# Designing a nanobody against a Fusobacterium PucR helix-turn-helix protein

The target is a PucR C-terminal helix-turn-helix domain-containing protein from Fusobacterium.

Target sequence, possibly a single domain: MDLELLFLNLKKNAIENFKNKVLENISEKDFEEFSNILSVYEEENGSVIHAAEKLFMHKNTLQYKLNKIKRLSGYDPRNLKDFTILSLAFKLKNLE

Starting nanobody, numbered sequentially along the chain: QVQLQESGGGLVQAGGSLRLSCAASGTSVSGNAVGWYRQAPGKERELVAGILGEDLIDYADSVKGRFTISRDNAKNTVYLQMNSLKPEDTAVYYCAVLRFSSVIGGPTYTYWGQGTQVTVSS

Predicted structure:
Amino acid sequence: MDLELLFLNLKKNAIENFKNKVLENISEKDFEEFSNILSVYEEENGSVIHAAEKLFMHKNTLQYKLNKIKRLSGYDPRNLKDFTILSLAFKLKNLE
Amino acid sequence: QVQLQESGGGLVQAGGSLRLSCAASGTSVSGNAVGWYRQAPGKERELVAGILGEDLIDYADSVKGRFTISRDNAKNTVYLQMNSLKPEDTAVYYCAVLRFSSVIGGPTYTYWGQGTQVTVSS
């Protein structure tokens, strides 16, 4: 095994470890729902009121869902650094 | 091109029932968010009911227990069953679909129907 192939395998494992850390407690069904919520939340520039309206739900329902994402992932979508981590993990999983 | 066509509105006595239908073409109601809004004259548009995904359903407090939103994926149609109607339910009812992108982080689009009048007489 040459060294270049070993480094490719290490990068792949690091990507998998990152995805698992963020997503391991999120079911496949919840993944699809959370992906849609996070997409609209980003599109509406982090406005819970505008995102909830676009999703046809009350803002309290959306807040509950954002809290659930935080509980299951450990990252709060309303925090900019945490949202970046969530967004990356969700996009990486979709590439599979 | 996306079209949403509402039907089933009309005049009904208080305590009566109506079923609104929203037939979609050019987009799917499956896998998207779908909902009903209403607007009475001189008032702001308000959420009536919405569905996200398979089973996330939300209702305005004023209609809980009386209205039921549903969809038939095979007919590509969204329904609103309205029971125990009250005069304050009088409004134009609008169907809406939010189309999600197949690419995570891609743009979403909201499509609206033309509305159907519901009038509840006392």
């Amino acid at each position: 095994m040459d060294l270049e192939l070993l480094f490719l395998n290490l990068k792949k494992n690091a990507i998998e470890n990152f995805k698992n850390k963020v997503l391991e407690n999120i079911s496949e069904k919840d993944f699809e729902e959370f992906s849609n919520i996070l997409s609209v939340y980003e599109e509406e520039n982090g406005s819970v009121i505008h995102a909830a309206e676009k999703l046809f739900m009350h803002k309290n329902t959306l807040q509950y869902k954002l809290n659930k994402i935080k509980r299951l992932s450990g990252y709060d979508p309303r925090n900019l650094k945490d949202f970046t981590i969530l967004s990356l993990a969700f996009k990486l999983k979709n590439l599979e | 091109q996306v079209q949403l066509q509402e039907s089933g509105g009309g005049l009904v006595q208080a305590g009566g029932s109506l079923r609104l239908s929203c037939a979609a073409s050019g987009t799917s109601v499956s896998g998207n968010a779908v909902g009903w809004y209403r607007q009475a004259p001189g008032k702001e548009r308000e959420l009536v009911a919405g569905i996200l995904g398979e089973d996330l359903i939300d209702y305005a407090d004023s209609v809980k227990g009386r209205f039921t939103i549903s969809r038939d994926n095979a007919k590509n149609t969204v329904y609103l069953q309205m029971n125990s109607l009250k005069p304050e339910d009088t409004a134009v009812y609008y169907c809406a679909v939010l189309r999600f992108s197949s690419v995570i982080g891609g743009p979403t689009y909201t499509y609206w129907g033309q509305g159907t009048q519901v009038t509840v007489s006392s």

All structures and binding effects here are computed from modelled interfaces rather than measured.

## Round 1: Leu56Tyr

What does Leu56Tyr, in the binder's CDR2, do to binding?

Prediction: The variant ranks worse than the starting design, which remains the incumbent. Leucine rests against target Lys65, and tyrosine keeps that contact while also reaching Thr61. Nearby, however, binder Leu52 loses touch with target Leu55. The bulkier ring may shift the loop enough to cost more than it gains.

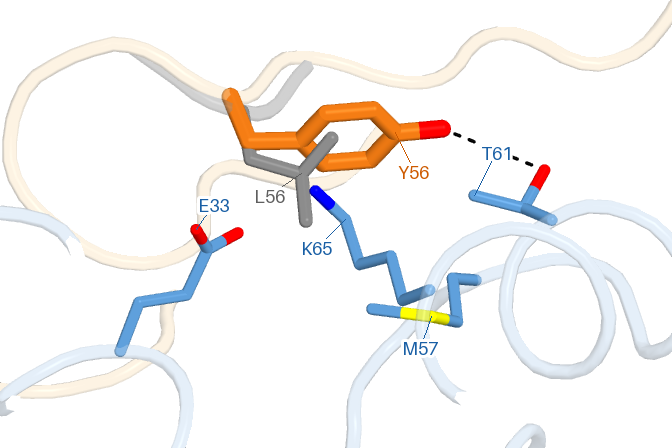
Leu56Tyr beside target Glu33, Met57, Thr61 and Lys65, with the old side chain in gray, the new one in orange and target residues in blue. In every panel, a dashed line is a polar contact in that particular model; the description keeps to bonds found in a majority of the models.

## Round 2: Tyr59Phe

How does the binder fare when Tyr59Phe removes a hydroxyl from CDR2?

Prediction: Affinity is expected to improve, and the variant becomes the incumbent. Either ring only grazes target His58. Binder Leu47 loses its contact with that histidine, and binder Leu52 its contact with target Leu55, so the contacts do not explain the gain.

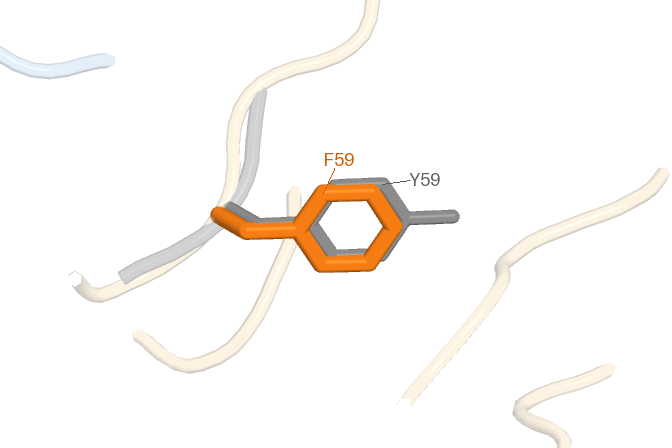
Tyr59Phe, with no target residue close enough to be drawn.

## Round 3: Leu98Asn

What happens when Leu98Asn puts a polar amide in CDR3?

Prediction: Predicted affinity falls sharply, so the incumbent stays. Leucine lies against target Lys54, Leu55 and Phe56, whereas asparagine loses Leu55. Binder Ala33 and Leu52 pick up contacts with that leucine, apparently without compensating. An amide is probably a poor partner for this largely nonpolar patch.

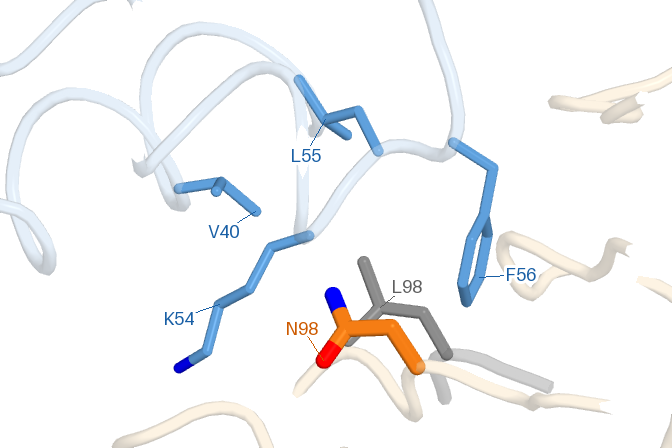
Leu98Asn with target Val40, Lys54, Leu55 and Phe56.

## Round 4: Ile104Val

What is the effect of shortening a CDR3 side chain with Ile104Val?

Prediction: This design comes out ahead and is the new incumbent, carrying Tyr59Phe/Ile104Val. Isoleucine touches target Phe31, Ser35, Phe90, Lys91 and Asn94. Valine gives up Phe31 and Ser35 but keeps the rest. It is still hydrophobic and branched, and may sit more comfortably against the helix bearing Phe90, though the contacts alone do not show why it is favored.

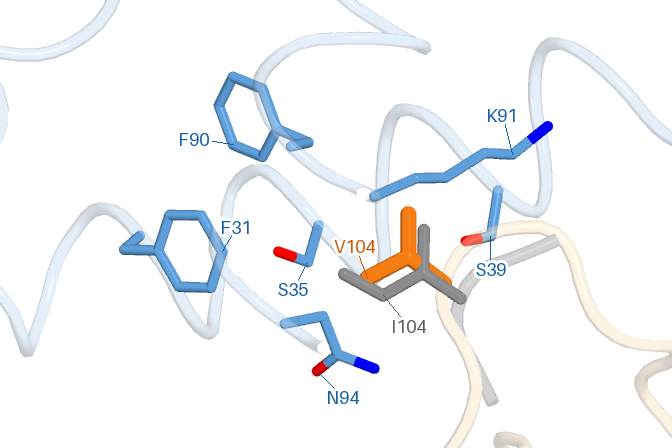
Ile104Val among target Phe31, Ser35, Ser39, Phe90, Lys91 and Asn94.

## Round 5: Asp58His

How does Asp58His, which exchanges a CDR2 carboxylate for an imidazole, compare?

Prediction: It ranks worse than the incumbent and is dropped. The aspartate nestles against target Met57, His58 and Thr61, hydrogen bonding to Thr61 and to both the backbone and side chain of His58. The binder's new histidine still touches target Met57 and His58 but forms none of those bonds. A compact carboxylate seems better shaped to accept them.

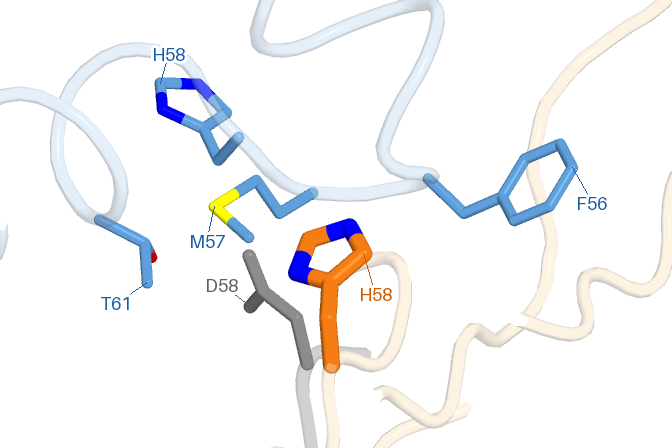
Asp58His facing target Phe56, Met57, His58 and Thr61.

## Round 6: Leu98Tyr

What follows when Leu98Tyr brings an aromatic ring into CDR3?

Prediction: The substitution is expected to reduce affinity greatly, and the incumbent stands. Tyrosine keeps target Lys54 and Phe56 and reaches Val40 but, like asparagine, loses Leu55. Binder Phe100 also loses target Val40, and hydrogen bonds disappear between binder Tyr37 and target Glu53 and between binder Ser102 and target Asn94. The site appears to need leucine's shape as well as its nonpolar character.

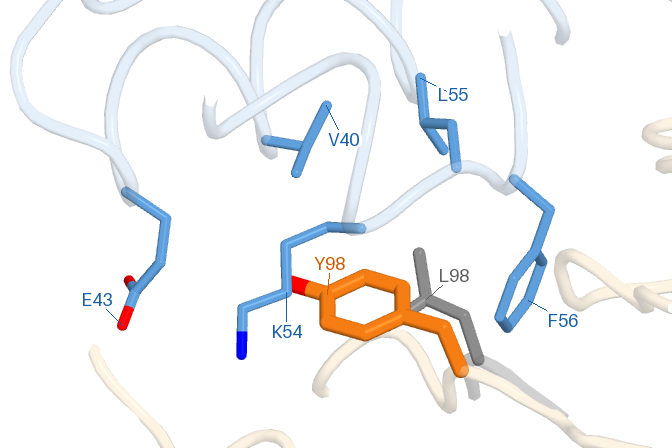
Leu98Tyr with target Val40, Glu43, Lys54, Leu55 and Phe56.

## Round 7: Phe100Asn

What does trading a CDR3 ring for an amide, Phe100Asn, do?

Prediction: The variant falls far behind the incumbent and is set aside. Phenylalanine spans target Asn36, Val40 and Leu55. Asparagine hydrogen bonds to the side chain and backbone of Asn36 but leaves both hydrophobic residues, and binder Leu98 loses target Leu55 too. The new polar bonds probably cannot repay the lost nonpolar packing.

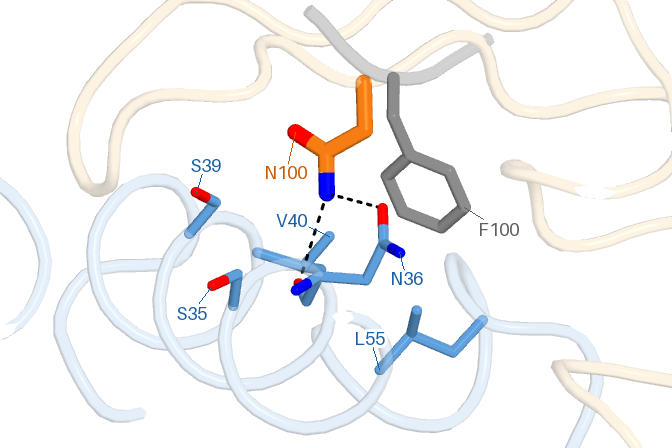
Phe100Asn near target Ser35, Asn36, Ser39, Val40 and Leu55.

## Round 8: Ala33Met

How does a longer side chain in CDR1, from Ala33Met, affect the design?

Prediction: It ranks much worse, leaving the incumbent in place. Alanine's methyl group meets target Phe56. Methionine touches both Phe56 and Leu55, but binder Leu56 comes away from target Met57 and Lys65. The extra length may prop the surfaces apart where they previously fitted closely.

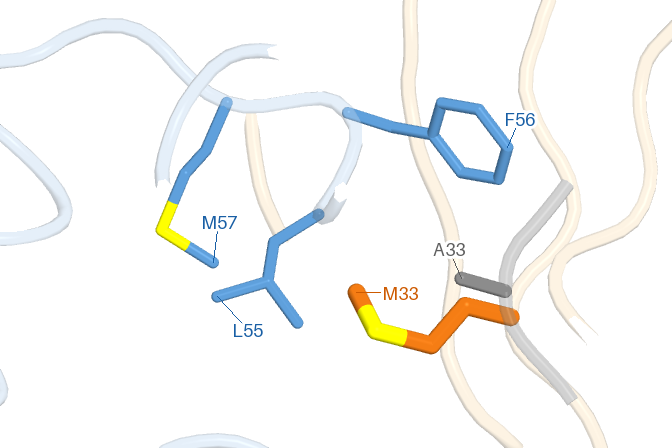
Ala33Met beside target Leu55, Phe56 and Met57.

## Round 9: Phe100Tyr

What comes of adding a hydroxyl to the CDR3 ring with Phe100Tyr?

Prediction: Predicted affinity drops steeply, and the incumbent is kept. Tyrosine retains target Asn36 but loses Val40 and Leu55. Further along the loop, binder Val104 parts from target Phe90 and Asn94, and binder Ser102 loses its backbone hydrogen bond to Asn94. The hydroxyl may be hard to accommodate in the nonpolar site, displacing the ring and its loop.

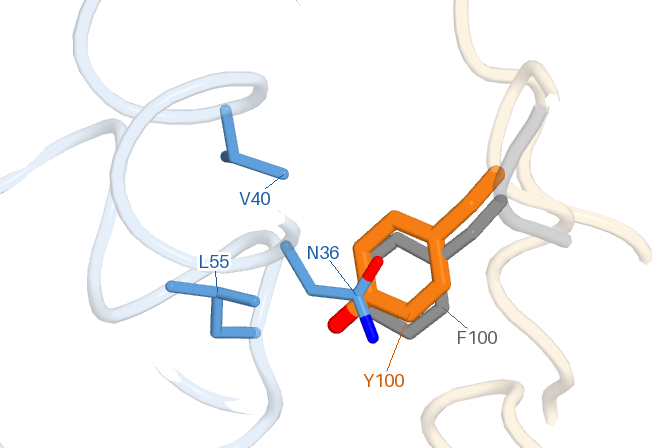
Phe100Tyr with target Asn36, Val40 and Leu55.

## Round 10: Thr108Val

What happens when Thr108Val swaps a CDR3 hydroxyl for a methyl?

Prediction: A large loss of affinity is expected, so the substitution is not kept. Threonine hydrogen bonds to target Glu43 and Lys54, and its backbone also bonds to Glu43. Valine touches Val40 and Glu43 but makes none of these bonds. Because the two side chains are similar in size, the hydroxyl is the likely asset between these charged target residues.

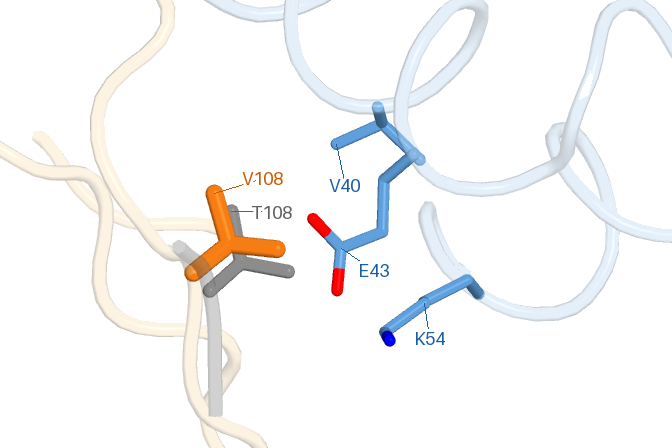
Thr108Val next to target Val40, Glu43 and Lys54.

## Round 11: Ala33Ser

How does the binder respond to Ala33Ser, a small polar substitution in CDR1?

Prediction: It comes out well behind, and the incumbent holds. Serine touches target Phe56 just as alanine does, and binder Leu52 gains a contact with target Met57, so the contacts offer no clear cause. Burying a hydroxyl against the aromatic ring without a bonding partner may be costly. Taken with methionine, this suggests that the position should be both small and nonpolar.

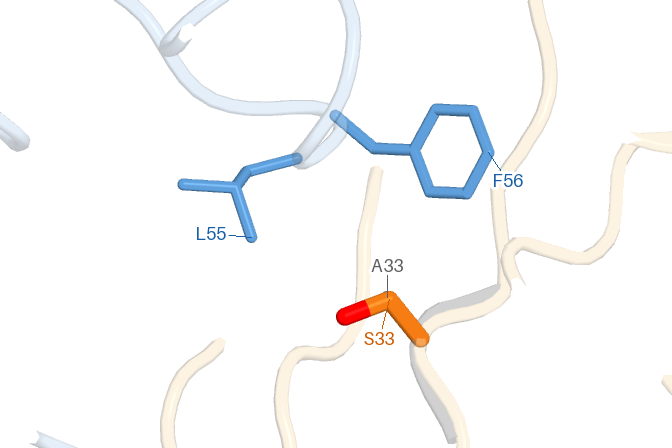
Ala33Ser beside target Leu55 and Phe56.

## Round 12: Phe100His

What does a smaller, polar ring do in CDR3, as in Phe100His?

Prediction: The design ranks far worse than the incumbent and is discarded. Histidine hydrogen bonds to target Asn36 but loses Val40 and Leu55. Binder Leu98 also loses target Leu55, and binder Gly105 no longer bonds to target Ser39. Asparagine, tyrosine and histidine all forfeit the same hydrophobic partners, which points to a need for a wholly nonpolar side chain here.

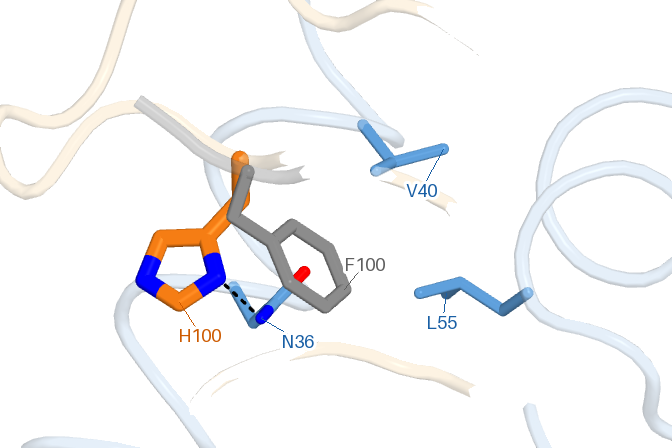
Phe100His with target Asn36, Val40 and Leu55.

## Round 13: Ala96Thr

How does Ala96Thr, at the base of CDR3, change the picture?

Prediction: Predicted affinity is much lower, so the incumbent carries on. Both residues touch target Phe56. With threonine, though, binder Leu56 loses target Met57, while binder Asp58 loses its side-chain hydrogen bond with target His58 and its packing against Thr61. A branched, polar group beside Phe56 may nudge this target loop out of register with CDR2.

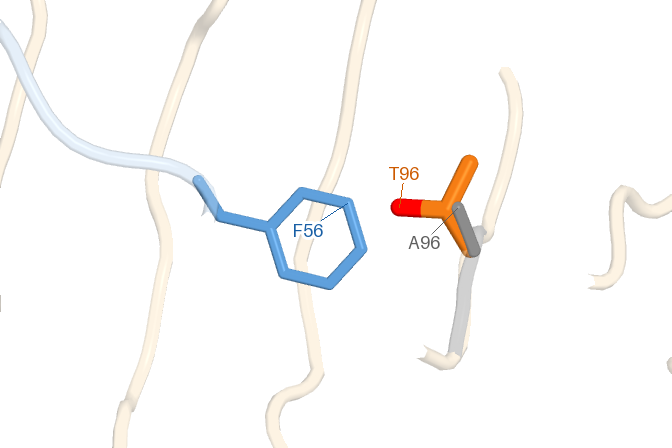
Ala96Thr against target Phe56.

## Round 14: Gly35Ala

What does adding a methyl group to CDR1 with Gly35Ala do?

Prediction: The ranking is essentially unchanged, and the incumbent keeps its glycine. Glycine only brushes target Phe56, whereas alanine makes full contact. Binder Leu52 also gains target Leu55 and Met57, and binder Leu56 gains Thr61. There seems to be room for a methyl here, but the added contacts bring no clear predicted benefit.

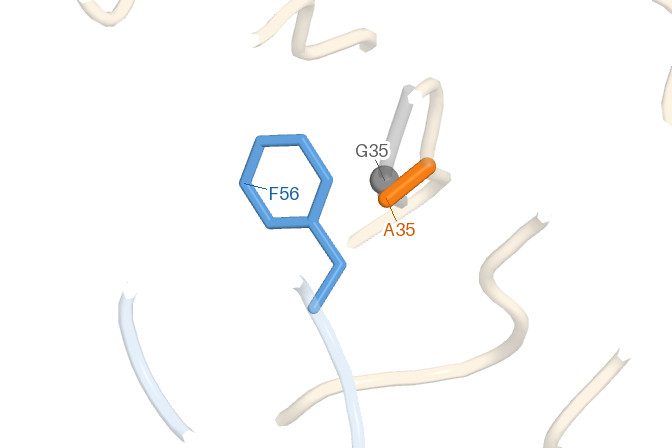
Gly35Ala against target Phe56.

## Round 15: Gly105Pro

What is the result of constraining the CDR3 backbone with Gly105Pro?

Prediction: The variant lands far behind the incumbent and is not adopted. Glycine's backbone hydrogen bonds to target Ser39. Proline touches Leu38, Ser39 and Phe90 instead, and the bond to Ser39 passes to binder Gly106. Binder Phe100 loses target Val40, and binder Ser102 loses its bond to target Asn94. Proline has no backbone NH and little flexibility, so it probably forces the loop into a less suitable shape.

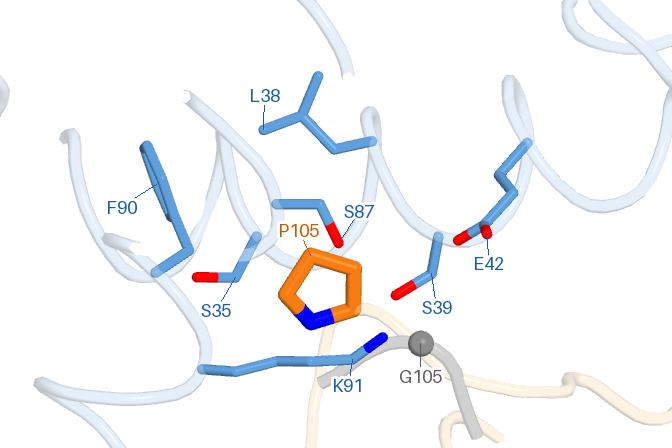
Gly105Pro among target Ser35, Leu38, Ser39, Glu42, Ser87, Phe90 and Lys91.

## Round 16: Ala33Trp

How does the design fare with an indole ring in CDR1, from Ala33Trp?

Prediction: It ranks far worse, and the incumbent is retained. Modelling yields no reliable placement of this variant on the target, so its contacts are unknown. Tryptophan is plausibly too large for the space where alanine meets target Phe56, in keeping with the results for methionine and serine.

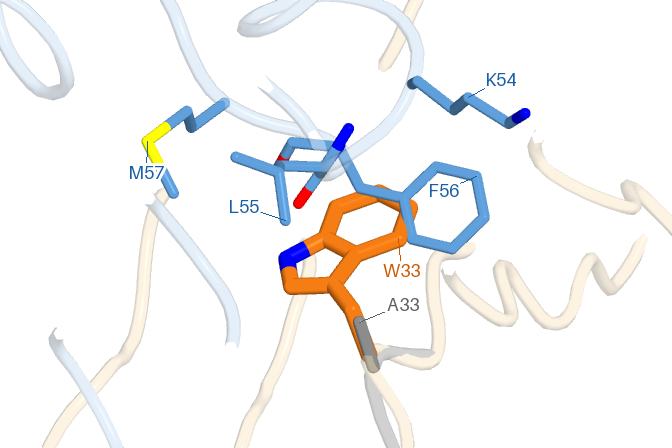
Ala33Trp laid onto the earlier design's pose, with target Lys54, Leu55, Phe56 and Met57.

## Round 17: Asp58Arg

What does reversing a CDR2 charge with Asp58Arg do?

Prediction: Affinity is expected to fall greatly, and the incumbent stays. The bound arrangement is too uncertain for contacts to be assigned. Arginine is long and donates hydrogen bonds, so it is unlikely to reproduce the bonds that aspartate makes with target His58 and Thr61. Histidine's result supports the same preference for a short acceptor.

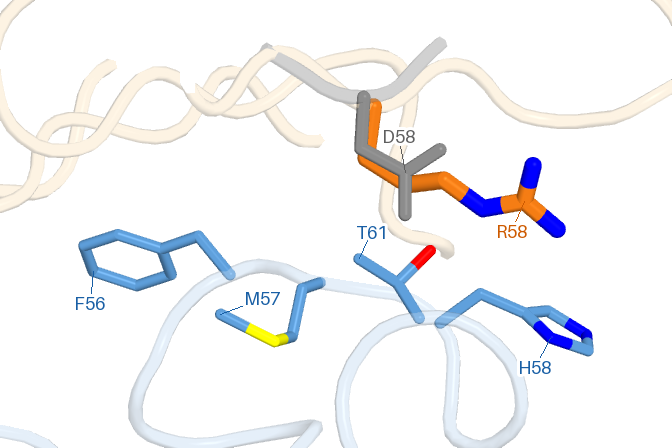
Asp58Arg with target Phe56, Met57, His58 and Thr61.

## The best design

The best design is Tyr59Phe/Ile104Val. It ranks far better than the starting nanobody, and its interface is predicted with confidence.

Final sequence: QVQLQESGGGLVQAGGSLRLSCAASGTSVSGNAVGWYRQAPGKERELVAGILGEDLIDFADSVKGRFTISRDNAKNTVYLQMNSLKPEDTAVYYCAVLRFSSVVGGPTYTYWGQGTQVTVSS

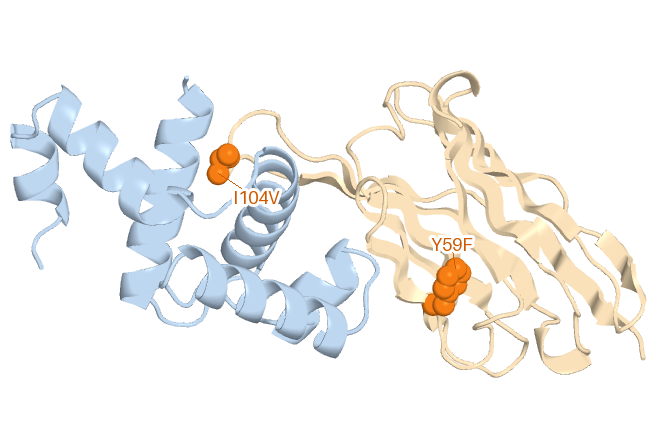
The whole final complex, with the target in pale blue, the binder in pale orange and the side chains that differ from the start as orange spheres.

## What this target wants from a binder

The predictions favor a close, nonpolar fit around target Val40, Leu55 and Phe56. Binder Leu98 and Phe100 cover this patch, while Ala33 and Ala96 meet Phe56 with small methyl groups, and position 35 accepts glycine or alanine. Framework Tyr37 and Leu47 also contact Phe56, although neither is varied here.

Around that patch, the predictions favor specific hydrogen-bonding groups: the carboxylate of binder Asp58 for target His58 and Thr61, the hydroxyl of binder Thr108 for target Glu43 and Lys54, and the flexible backbone of binder Gly105 for target Ser39. Valine is preferred to isoleucine at binder position 104, facing target Phe90, Lys91 and Asn94. In CDR2, leucine is preferred to tyrosine at 56, and phenylalanine to tyrosine at 59, the latter for reasons the contacts leave open.

The substitutions to avoid, by these predictions, are larger or polar side chains at binder positions 33 and 96, polar groups at 98 and 100, histidine or arginine at 58, proline at 105 and loss of the hydroxyl at 108. Extra contacts alone do not raise predicted affinity, particularly when they come at the expense of existing ones.